Scientist: The target is formate dehydrogenase subunit delta from bacteria, with this sequence: MRTQREQLLVMLNQIIDNNSYDRSPEQTADATATHLQKFWARSMKQQIIAYMDEDGSELCETGRLAVQKLQSI

The starting antibody Fv, numbered sequentially along its heavy chain (HC) and light chain (LC), is: VH: QVQLVESGGGLVKPGGSLRLSCAASGFTFSKSVMSWVRQAPGKGLEWVGRILSKLPGGTTDYAAPVKGRFTFSRDDSKNTLYLQMSSLKTEDTALYYCTTFMIIFSGTPTLVEYWGQGTLVTVSS VL: DIQMTQSPSSLSASVGDRVTITCRASQSISKELNWYQQKPGKAPKFLIYAASKLTGGVPSRFRGSGSGTDFTLTISSLQPEDFATYYCQQDDTDVHTFGQGTKVEIK

Predicted structure:
């Protein structure tokens, strides 16, 4: 059974994949951050930002950039 | 060009059922988050709910007044969003819009929301 | 569900006027607030997200501000095409909620 963090990471990676077609990594991260901002509850956004700030080791490069962009919104 | 076309509206008696469709084109529907928004004649906007893409998970969220009576589904092979309504009330009388957000990269990223024209549901004795 | 209350319900103003519309949430929503414009007979238009960020194609005379429970949409110099009804919407949670709307009438 997945932990809550593991679930958020799975969702994040699927959102990255959904937004990667015909886009640069920067554009993918922008689209991903926009999706998270618009569609994730504030508590979920806070959790993924906190994970990046504490460790973030399981975030891929595009995922880390997306969470950084989310934090700047 | 993004296009959303709602259909299936009509007149129905209280307690009845109706299924609305939203035909989508011009974007990758299977990766989209779709929403329904309604507007009673002469009234304000009311968010009805949303459905996420199948990945990640196809989760639905509904506004309190419709929860338990309305069900969203999607058929990605037909690029179509469905709204199944049951136990309809006169308060459900409204123009029903489907919507989606997209990011447009035209120099800088731009967040855009597309709306259909709406389909009218009238719940009346 | 989070309730959103707008004021005023309607207002009349002249071209060139500064117009201010307020929106209050029933609980803190941080900056998770959107603004929409709707002209008669048309679908709504998305204007502002994250309280203050203009969407593409929106003139710079539109400004959003606020955080927590109190938010403001300001039109710095009202134009004839700004005659519309304006709605705030919270997206802080999985369930979104519109305000009741503010109708802006041009004198």
């Amino acid at each position: 059974m997945r932990t809550q963090r593991e679930q958020l990471l799975v969702m994040l990676n699927q959102i990255i994949d959904n937004n990667s077609y015909d886009r640069s990594p920067e554009q993918t991260a922008d689209a991903t951050a926009t999706h998270l901002q618009k569609f994730w509850a504030r508590s979920m956004k806070q959790q993924i930002i906190a994970y990046m700030d504490e460790d973030g080791s399981e975030l891929c490069e595009t995922g880390r950039l997306a969470v950084q962009k989310l934090q700047s919104i | 060009q993004v296009q959303l076309v709602e259909s299936g509206g009509g007149l129905v008696k209280p307690g009845g059922s109706l299924r609305l469709s939203c035909a989508a084109s011009g974007f990758t529907f299977s990766k989209s988050v779709m929403s329904w928004v309604r507007q009673a004649p002469g009234k304000g906007l009311e968010w009805v709910g949303r459905i996420l893409s199948k990945l990640p998970g196809g989760t639905t969220d509904y506004a309190a007044p419709v929860k338990g009576r309305f069900t969203f589904s999607r058929d990605d092979s037909k690029n179509t969003l469905y709204l199944q309504m049951s136990s309809l009330k006169t308060e459900d009388t409204a123009l029903y819009y489907c919507t989606t957000f997209m990011i447009i990269f035209s120099g800088t990223p731009t967040l855009v929301e597309y709306w259909g024209q709406g389909t009218l549901v009238t719940v009346s004795s | 569900d989070i309730q959103m209350t707008q004021s005023p319900s309607s207002l009349s103003a002249s071209v060139g006027d500064r117009v201010t519309i307020t929106c209050r949430a029933s609980q803190s929503i941080s900056k998770e607030l959107n603004w929409y414009q709707q002209k008669p007979g048309k679908a709504p238009k998305f204007l502002i997200y994250a309280a203050s960020k203009l969407t593409g194609g929106v003139p710079s005379r539109f400004r959003g501000s606020g955080s927590g429970t109190d938010f403001t949409l300001t039109i710095s110099s009202l134009q004839p095409e700004d005659f519309a009804t304006y709605y705030c919407q919270q997206d802080d949670t999985d369930v979104h909620t519109f305000g009741q709307g503010t109708k802006v009438e041009i004198k």

Colleague: All structures and binding effects here are model predictions, so experiments might show something different.

Scientist: HC Ser53 in CDR-H2 hydrogen-bonds to the target's Asn18, and framework residue LC Tyr49 grazes its Gln37. What happens to binding with HC Ser53Gly/LC Tyr49Phe?

Colleague: Predicted binding decreases, and the variant has no reliable docked structure. Each substitution removes a hydroxyl, and glycine also makes the loop more flexible. Losing the bond to Asn18 may matter, but the two effects can't be separated. The starting design remains our template.

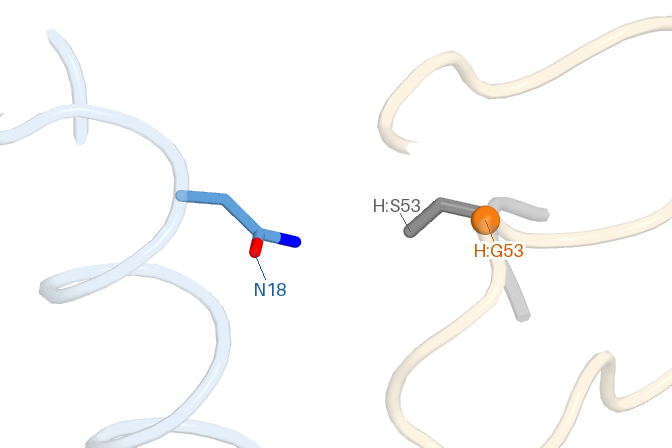
HC Ser53Gly beside the target's Asn18, with the old side chain gray, the new one orange and target residues blue. These views use one predicted model apiece and draw its polar contacts as dashes; some don't hold up in repeat predictions, and the text doesn't count them.

Scientist: HC Ile103 in CDR-H3 rests against Ala31 and Thr34 on a target helix. Is Ile103Leu expected to increase affinity?

Colleague: Yes, an increase is expected, and this becomes the template. Leucine keeps both contacts and also reaches the target's Asp30. It branches farther from the backbone than isoleucine, which probably fits the helix surface better. Elsewhere, HC Lys31 and Leu55 gain contacts with the target's Asn18, while HC Pro56 loses touch with its Gln14.

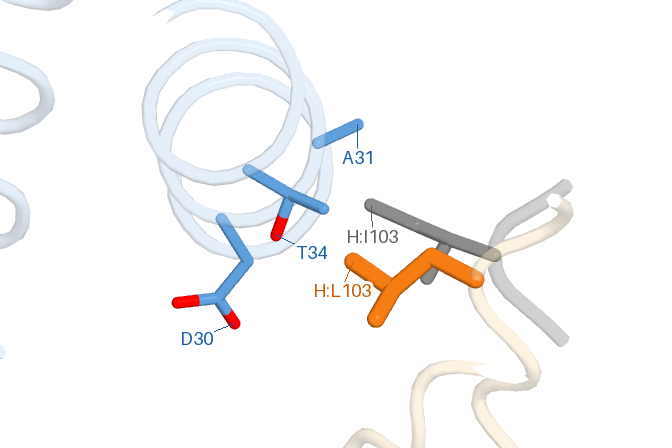
HC Ile103Leu with the target's Asp30, Ala31 and Thr34.

Scientist: HC Leu55 lies against the target's Gln14 and Asn18, with a backbone hydrogen bond to the latter. HC Leu111 in CDR-H3 touches its Thr34 and Lys38. Would you call HC Leu55Ile/Leu111Val a stronger or weaker binder?

Colleague: Much weaker, by prediction, with no trustworthy binding arrangement. Both replacements stay hydrophobic but branch next to the backbone, and valine is shorter. Shape or reach may be the trouble, at either site.

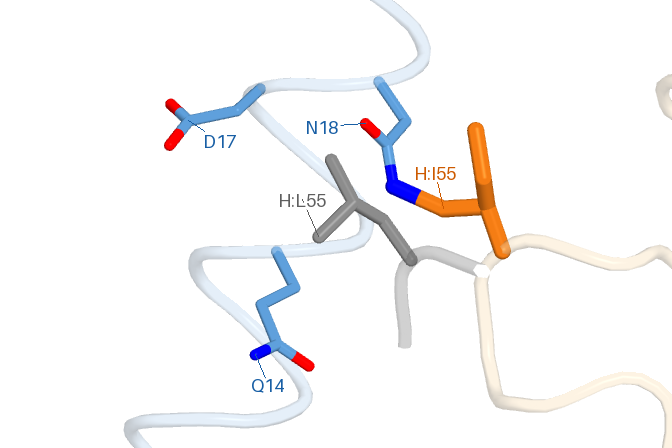
HC Leu55Ile with the target's Gln14, Asp17 and Asn18.

Scientist: In CDR-H3, HC Phe101 sits against the target's Lys38 and Phe39, and HC Phe105 against its Arg23, Gln27 and Asp30. Does binding get worse or better with HC Phe101Ile/Phe105Gln?

Colleague: Far worse, the prediction says, and the complex is too uncertain to read contacts from. Two aromatic rings disappear together. Their flat faces probably cover the target better than these replacements can, though I can't apportion the loss.

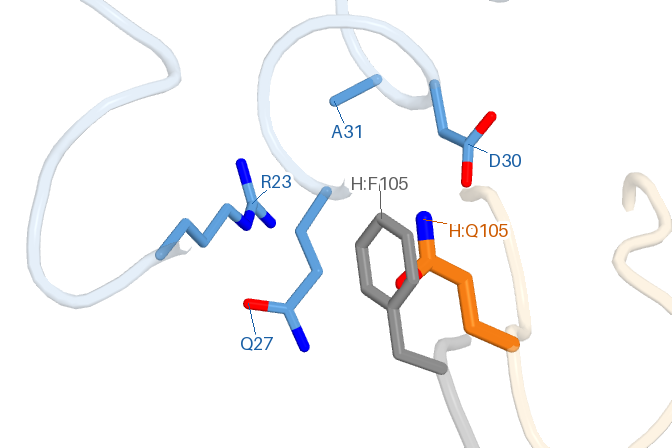
HC Phe105Gln with the target's Arg23, Gln27, Asp30 and Ala31.

Scientist: HC Met102, also in CDR-H3, makes no consistent contact with the target. Would you expect Met102Gly to loosen the binder's hold?

Colleague: Yes, the modelled hold loosens sharply, and no dependable pose emerges. Target contacts don't explain that. Methionine may support the loop from within, or glycine may leave it too flexible to position its neighbours, HC Phe101 and Leu103.

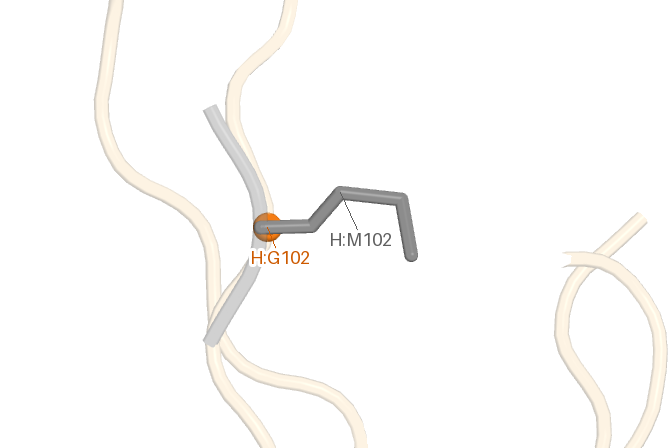
HC Met102Gly laid onto the template's pose, with no target residue close enough to draw.

Scientist: LC Asp92 in CDR-L3 meets the target's Arg42 through packing, a salt bridge and a bond between their backbones. HC Phe101 still touches its Lys38 and Phe39. What does HC Phe101Tyr/LC Asp92Tyr do to binding?

Colleague: Computed binding increases, and this is the new template. HC Tyr101 keeps the packing and adds a hydrogen bond to the backbone of the target's Lys38. LC Tyr92 gives up the salt bridge but still lies against Arg42 and hydrogen-bonds to it. A ring with a hydroxyl plausibly suits both sites, since lysine and arginine have long hydrocarbon stems.

The pose also shifts. HC Pro56 gains the target's Met44, HC Pro109 its Ala31, and LC Ser30 a bond to its Ile73 backbone. HC Lys31 leaves the target's Asn18, and HC Arg50 loses its bond to the Phe39 backbone. Neither substitution can take sole credit.

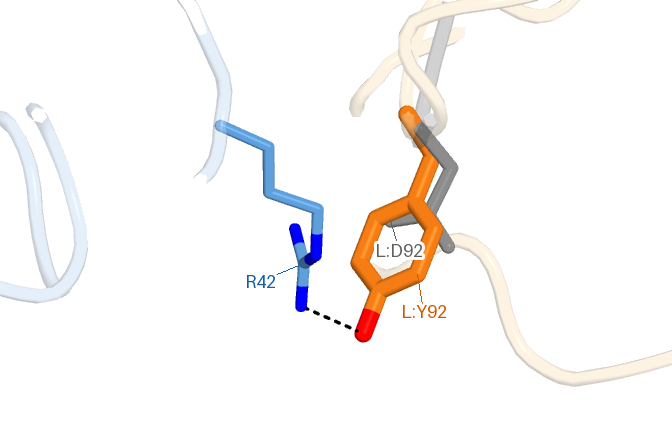
LC Asp92Tyr with the target's Arg42, the old binder laid onto the new pose.

Scientist: HC Pro56 in CDR-H2 now nestles against the target's Met11 and Met44. Should Pro56Ala raise affinity?

Colleague: Yes, a rise is expected, so it joins the template. Alanine only brushes the target's Met11, Phe39 and Met44, so extra contact isn't the explanation. Removing proline's ring may relieve crowding or let the loop relax.

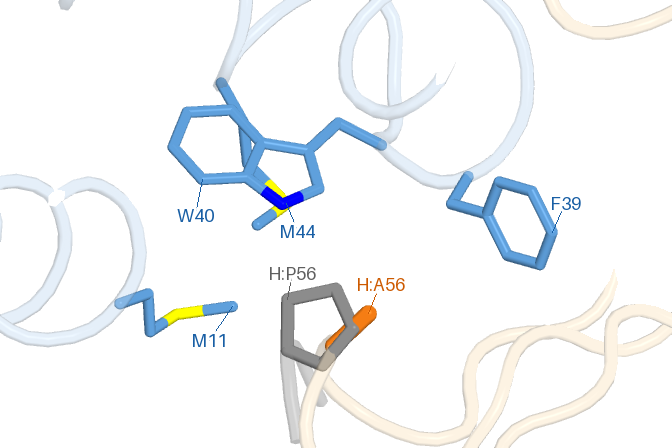
HC Pro56Ala with the target's Met11, Phe39, Trp40 and Met44.

Scientist: HC Tyr101 lies against the target's Lys38 and Phe39 and bonds to the Lys38 backbone. Would Tyr101Arg make a stronger or weaker binder?

Colleague: A much weaker one in the model, with no convincing placement on the target. Arginine can donate hydrogen bonds, but it removes the aromatic ring and brings a positive charge near Lys38. Together with the isoleucine variant, this suggests the position needs an uncharged aromatic.

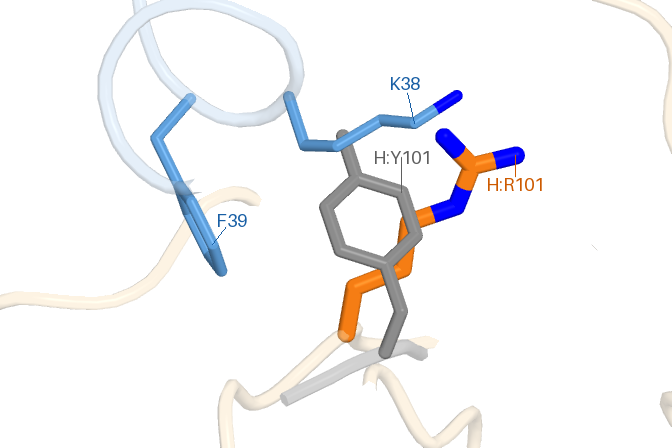
HC Tyr101Arg with the target's Lys38 and Phe39.

Scientist: HC Ser32 in CDR-H1 just skims the target's Phe39. Is binding worse or better with Ser32Thr?

Colleague: Most likely neither, as predicted binding is about the same, and the template keeps serine. Threonine's extra methyl leaves the contact just as faint. HC Tyr101 loses its bond to the target's Lys38 backbone, hinting that this bond is dispensable.

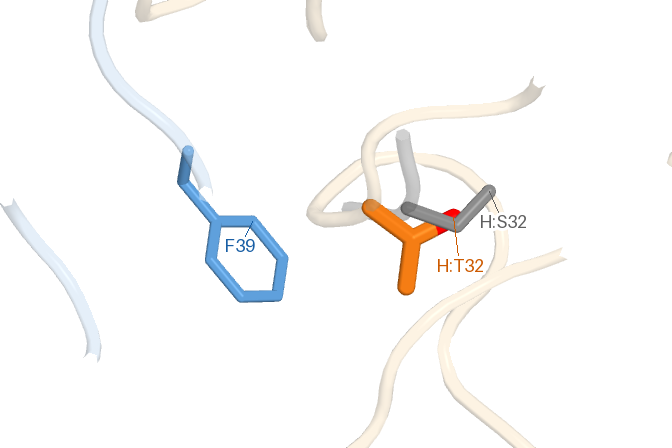
HC Ser32Thr with the target's Phe39.

Scientist: HC Leu111 packs against the target's Thr34 and Lys38. LC Asp91 in CDR-L3 forms a salt bridge with that lysine and a hydrogen bond with the target's Gln37. Would HC Leu111Glu/LC Asp91Asn loosen the hold?

Colleague: Yes, it is predicted to loosen greatly, and the binder sits differently. HC Glu111 still touches Thr34 and Lys38 and makes a backbone hydrogen bond with the latter. LC Asn91 bonds to the backbones of the target's Gln37 and Trp40. Moving the negative charge doesn't recreate the salt bridge, and it probably spoils a hydrophobic contact too.

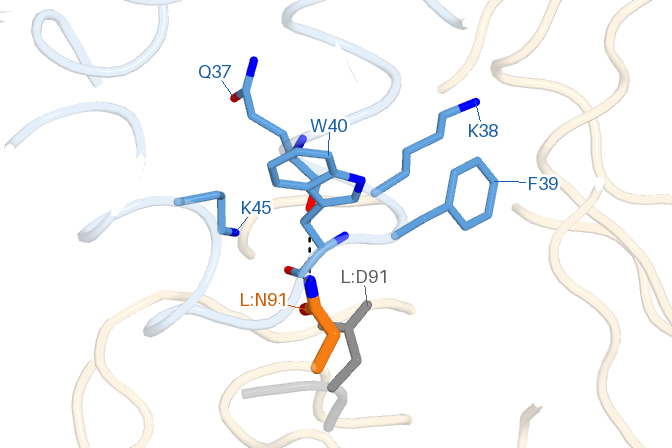
LC Asp91Asn with the target's Gln37, Lys38, Phe39, Trp40 and Lys45, the old binder laid onto the new pose.

Scientist: Starting from those same template contacts, what happens with HC Leu111Gln/LC Asp91Glu?

Colleague: Modelled binding drops steeply. LC Glu91 keeps the salt bridge to the target's Lys38 but not the bond to its Gln37. HC Gln111 hydrogen-bonds to Lys38 in place of leucine's packing. HC Leu103 trades the target's Ala31 for Phe39, LC Lys31 loses its contact with Ile73, and LC Glu32 its salt bridge to Lys45. Keeping the charge is apparently not enough, and either the longer acid or the loss of leucine could be responsible.

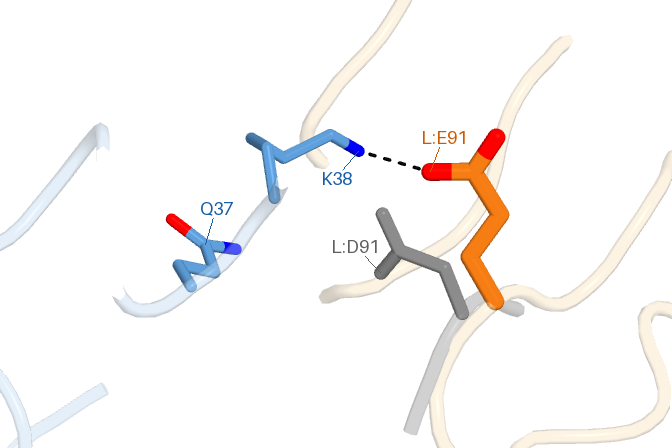
LC Asp91Glu with the target's Gln37 and Lys38.

Scientist: Take HC Leu111 alone, on the target's Thr34 and Lys38. Is Leu111Arg expected to increase affinity?

Colleague: No, a large decrease is expected, with no credible bound structure. Arginine may be repelled by Lys38. More broadly, every variant replacing this leucine fares badly, which suggests a need for its size and hydrophobicity, although only arginine is tested alone.

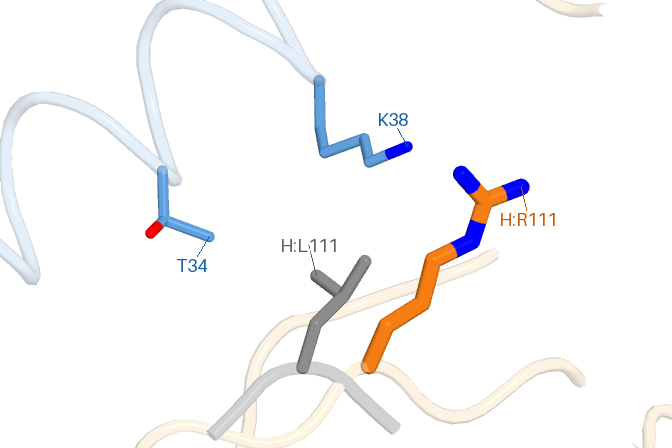
HC Leu111Arg with the target's Thr34 and Lys38.

Scientist: HC Phe105 now touches the target's Arg23. LC Asp94 in CDR-L3 lies against its Arg42 and bonds to that residue's backbone. Is HC Phe105Tyr/LC Asp94Met stronger or weaker?

Colleague: Far weaker, as computed, and the pose can't be trusted. Methionine lacks aspartate's hydrogen-bonding oxygens and its negative charge near Arg42, which is a plausible cause. The added hydroxyl at HC 105 could also interfere.

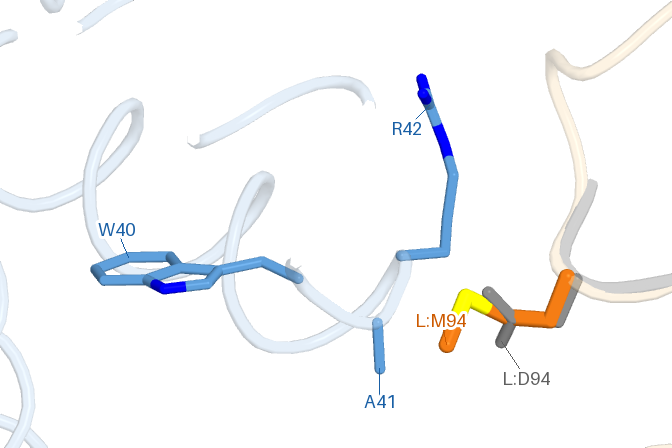
LC Asp94Met laid onto the template's pose, with the target's Trp40, Ala41 and Arg42.

Scientist: HC Pro109 in CDR-H3 touches the target's Ala31, while LC Thr55 in CDR-L2 has no lasting target contact. Does binding get worse or better with HC Pro109Phe/LC Thr55Ser?

Colleague: Better, according to the prediction, and it becomes the template. HC Phe109 spreads over the target's Asp30, Ala31 and Thr34, and HC Leu103 gains its His35, though HC Tyr101 loses the bond to the Lys38 backbone. LC Ser55 stays clear of the target. Broader coverage of the helix is a reasonable explanation, but an indirect effect of serine isn't excluded.

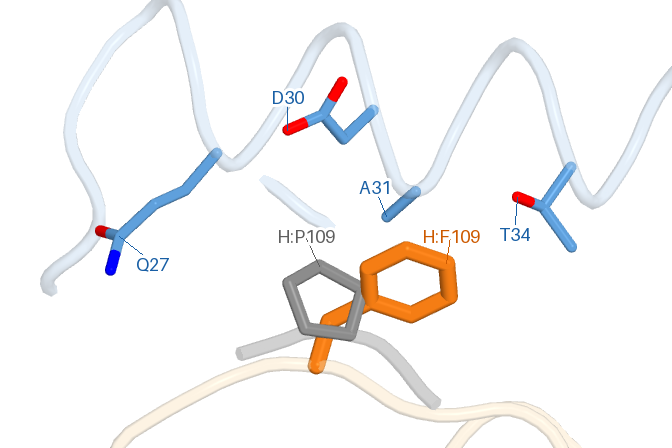
HC Pro109Phe with the target's Gln27, Asp30, Ala31 and Thr34.

Scientist: With HC Phe109 on that patch and HC Ser32 skimming the target's Phe39, would HC Ser32His/Phe109Pro loosen the hold?

Colleague: No, the predicted hold is about unchanged, so the template stays. HC His32 packs against Phe39, HC Pro109 touches the target's Gln27 and Ala31, and HC Phe105 also reaches Ala31. These contacts may offset the lost ring, or that ring may matter less than it seemed.

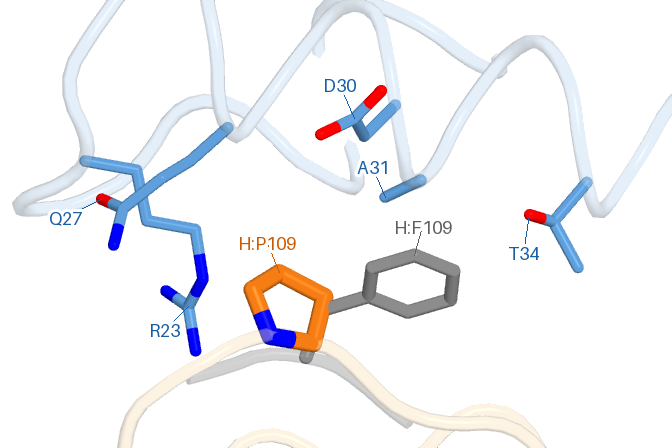
HC Phe109Pro with the target's Arg23, Gln27, Asp30, Ala31 and Thr34.

Scientist: Which design comes out best overall?

Colleague: The one carrying HC Pro56Ala/Phe101Tyr/Ile103Leu/Pro109Phe and LC Thr55Ser/Asp92Tyr. It is predicted to bind far better than the start, with a confidently modelled interface. Its sequence is: VH: QVQLVESGGGLVKPGGSLRLSCAASGFTFSKSVMSWVRQAPGKGLEWVGRILSKLAGGTTDYAAPVKGRFTFSRDDSKNTLYLQMSSLKTEDTALYYCTTYMLIFSGTFTLVEYWGQGTLVTVSS VL: DIQMTQSPSSLSASVGDRVTITCRASQSISKELNWYQQKPGKAPKFLIYAASKLSGGVPSRFRGSGSGTDFTLTISSLQPEDFATYYCQQDYTDVHTFGQGTKVEIK

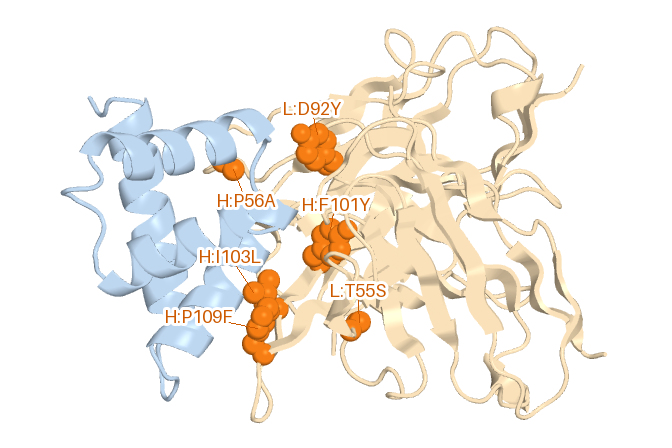
The whole final complex, with the target pale blue, the binder pale orange and side chains that differ from the start as orange spheres.

Scientist: What does this target want from a binder?

Colleague: The predictions favor hydrophobic CDR-H3 side chains along the target's helix from Asp30 to Phe39: an aromatic at HC 101 and leucines at HC 103 and 111. Phenylalanine at HC 109 fits there too, though it seems replaceable. At the edges, HC Phe105 covers the target's Arg23 and HC Leu55 its Met11, with alanine preferred over proline at HC 56.

From the light chain they favor mostly polar partners: LC Asp91 for the target's Gln37 and Lys38, LC Glu32 for its Gln37 and Lys45, and LC Tyr92 and Asp94 around its Arg42.

They argue against arginine at HC 101 or 111, near the target's Lys38, and against glycine at HC 102, even though that position makes no steady contact. Polar replacements for HC Leu111 and changes to HC Ser53, Leu55 and Phe105 or LC Tyr49, Asp91 and Asp94 also look risky, though that evidence comes from paired substitutions.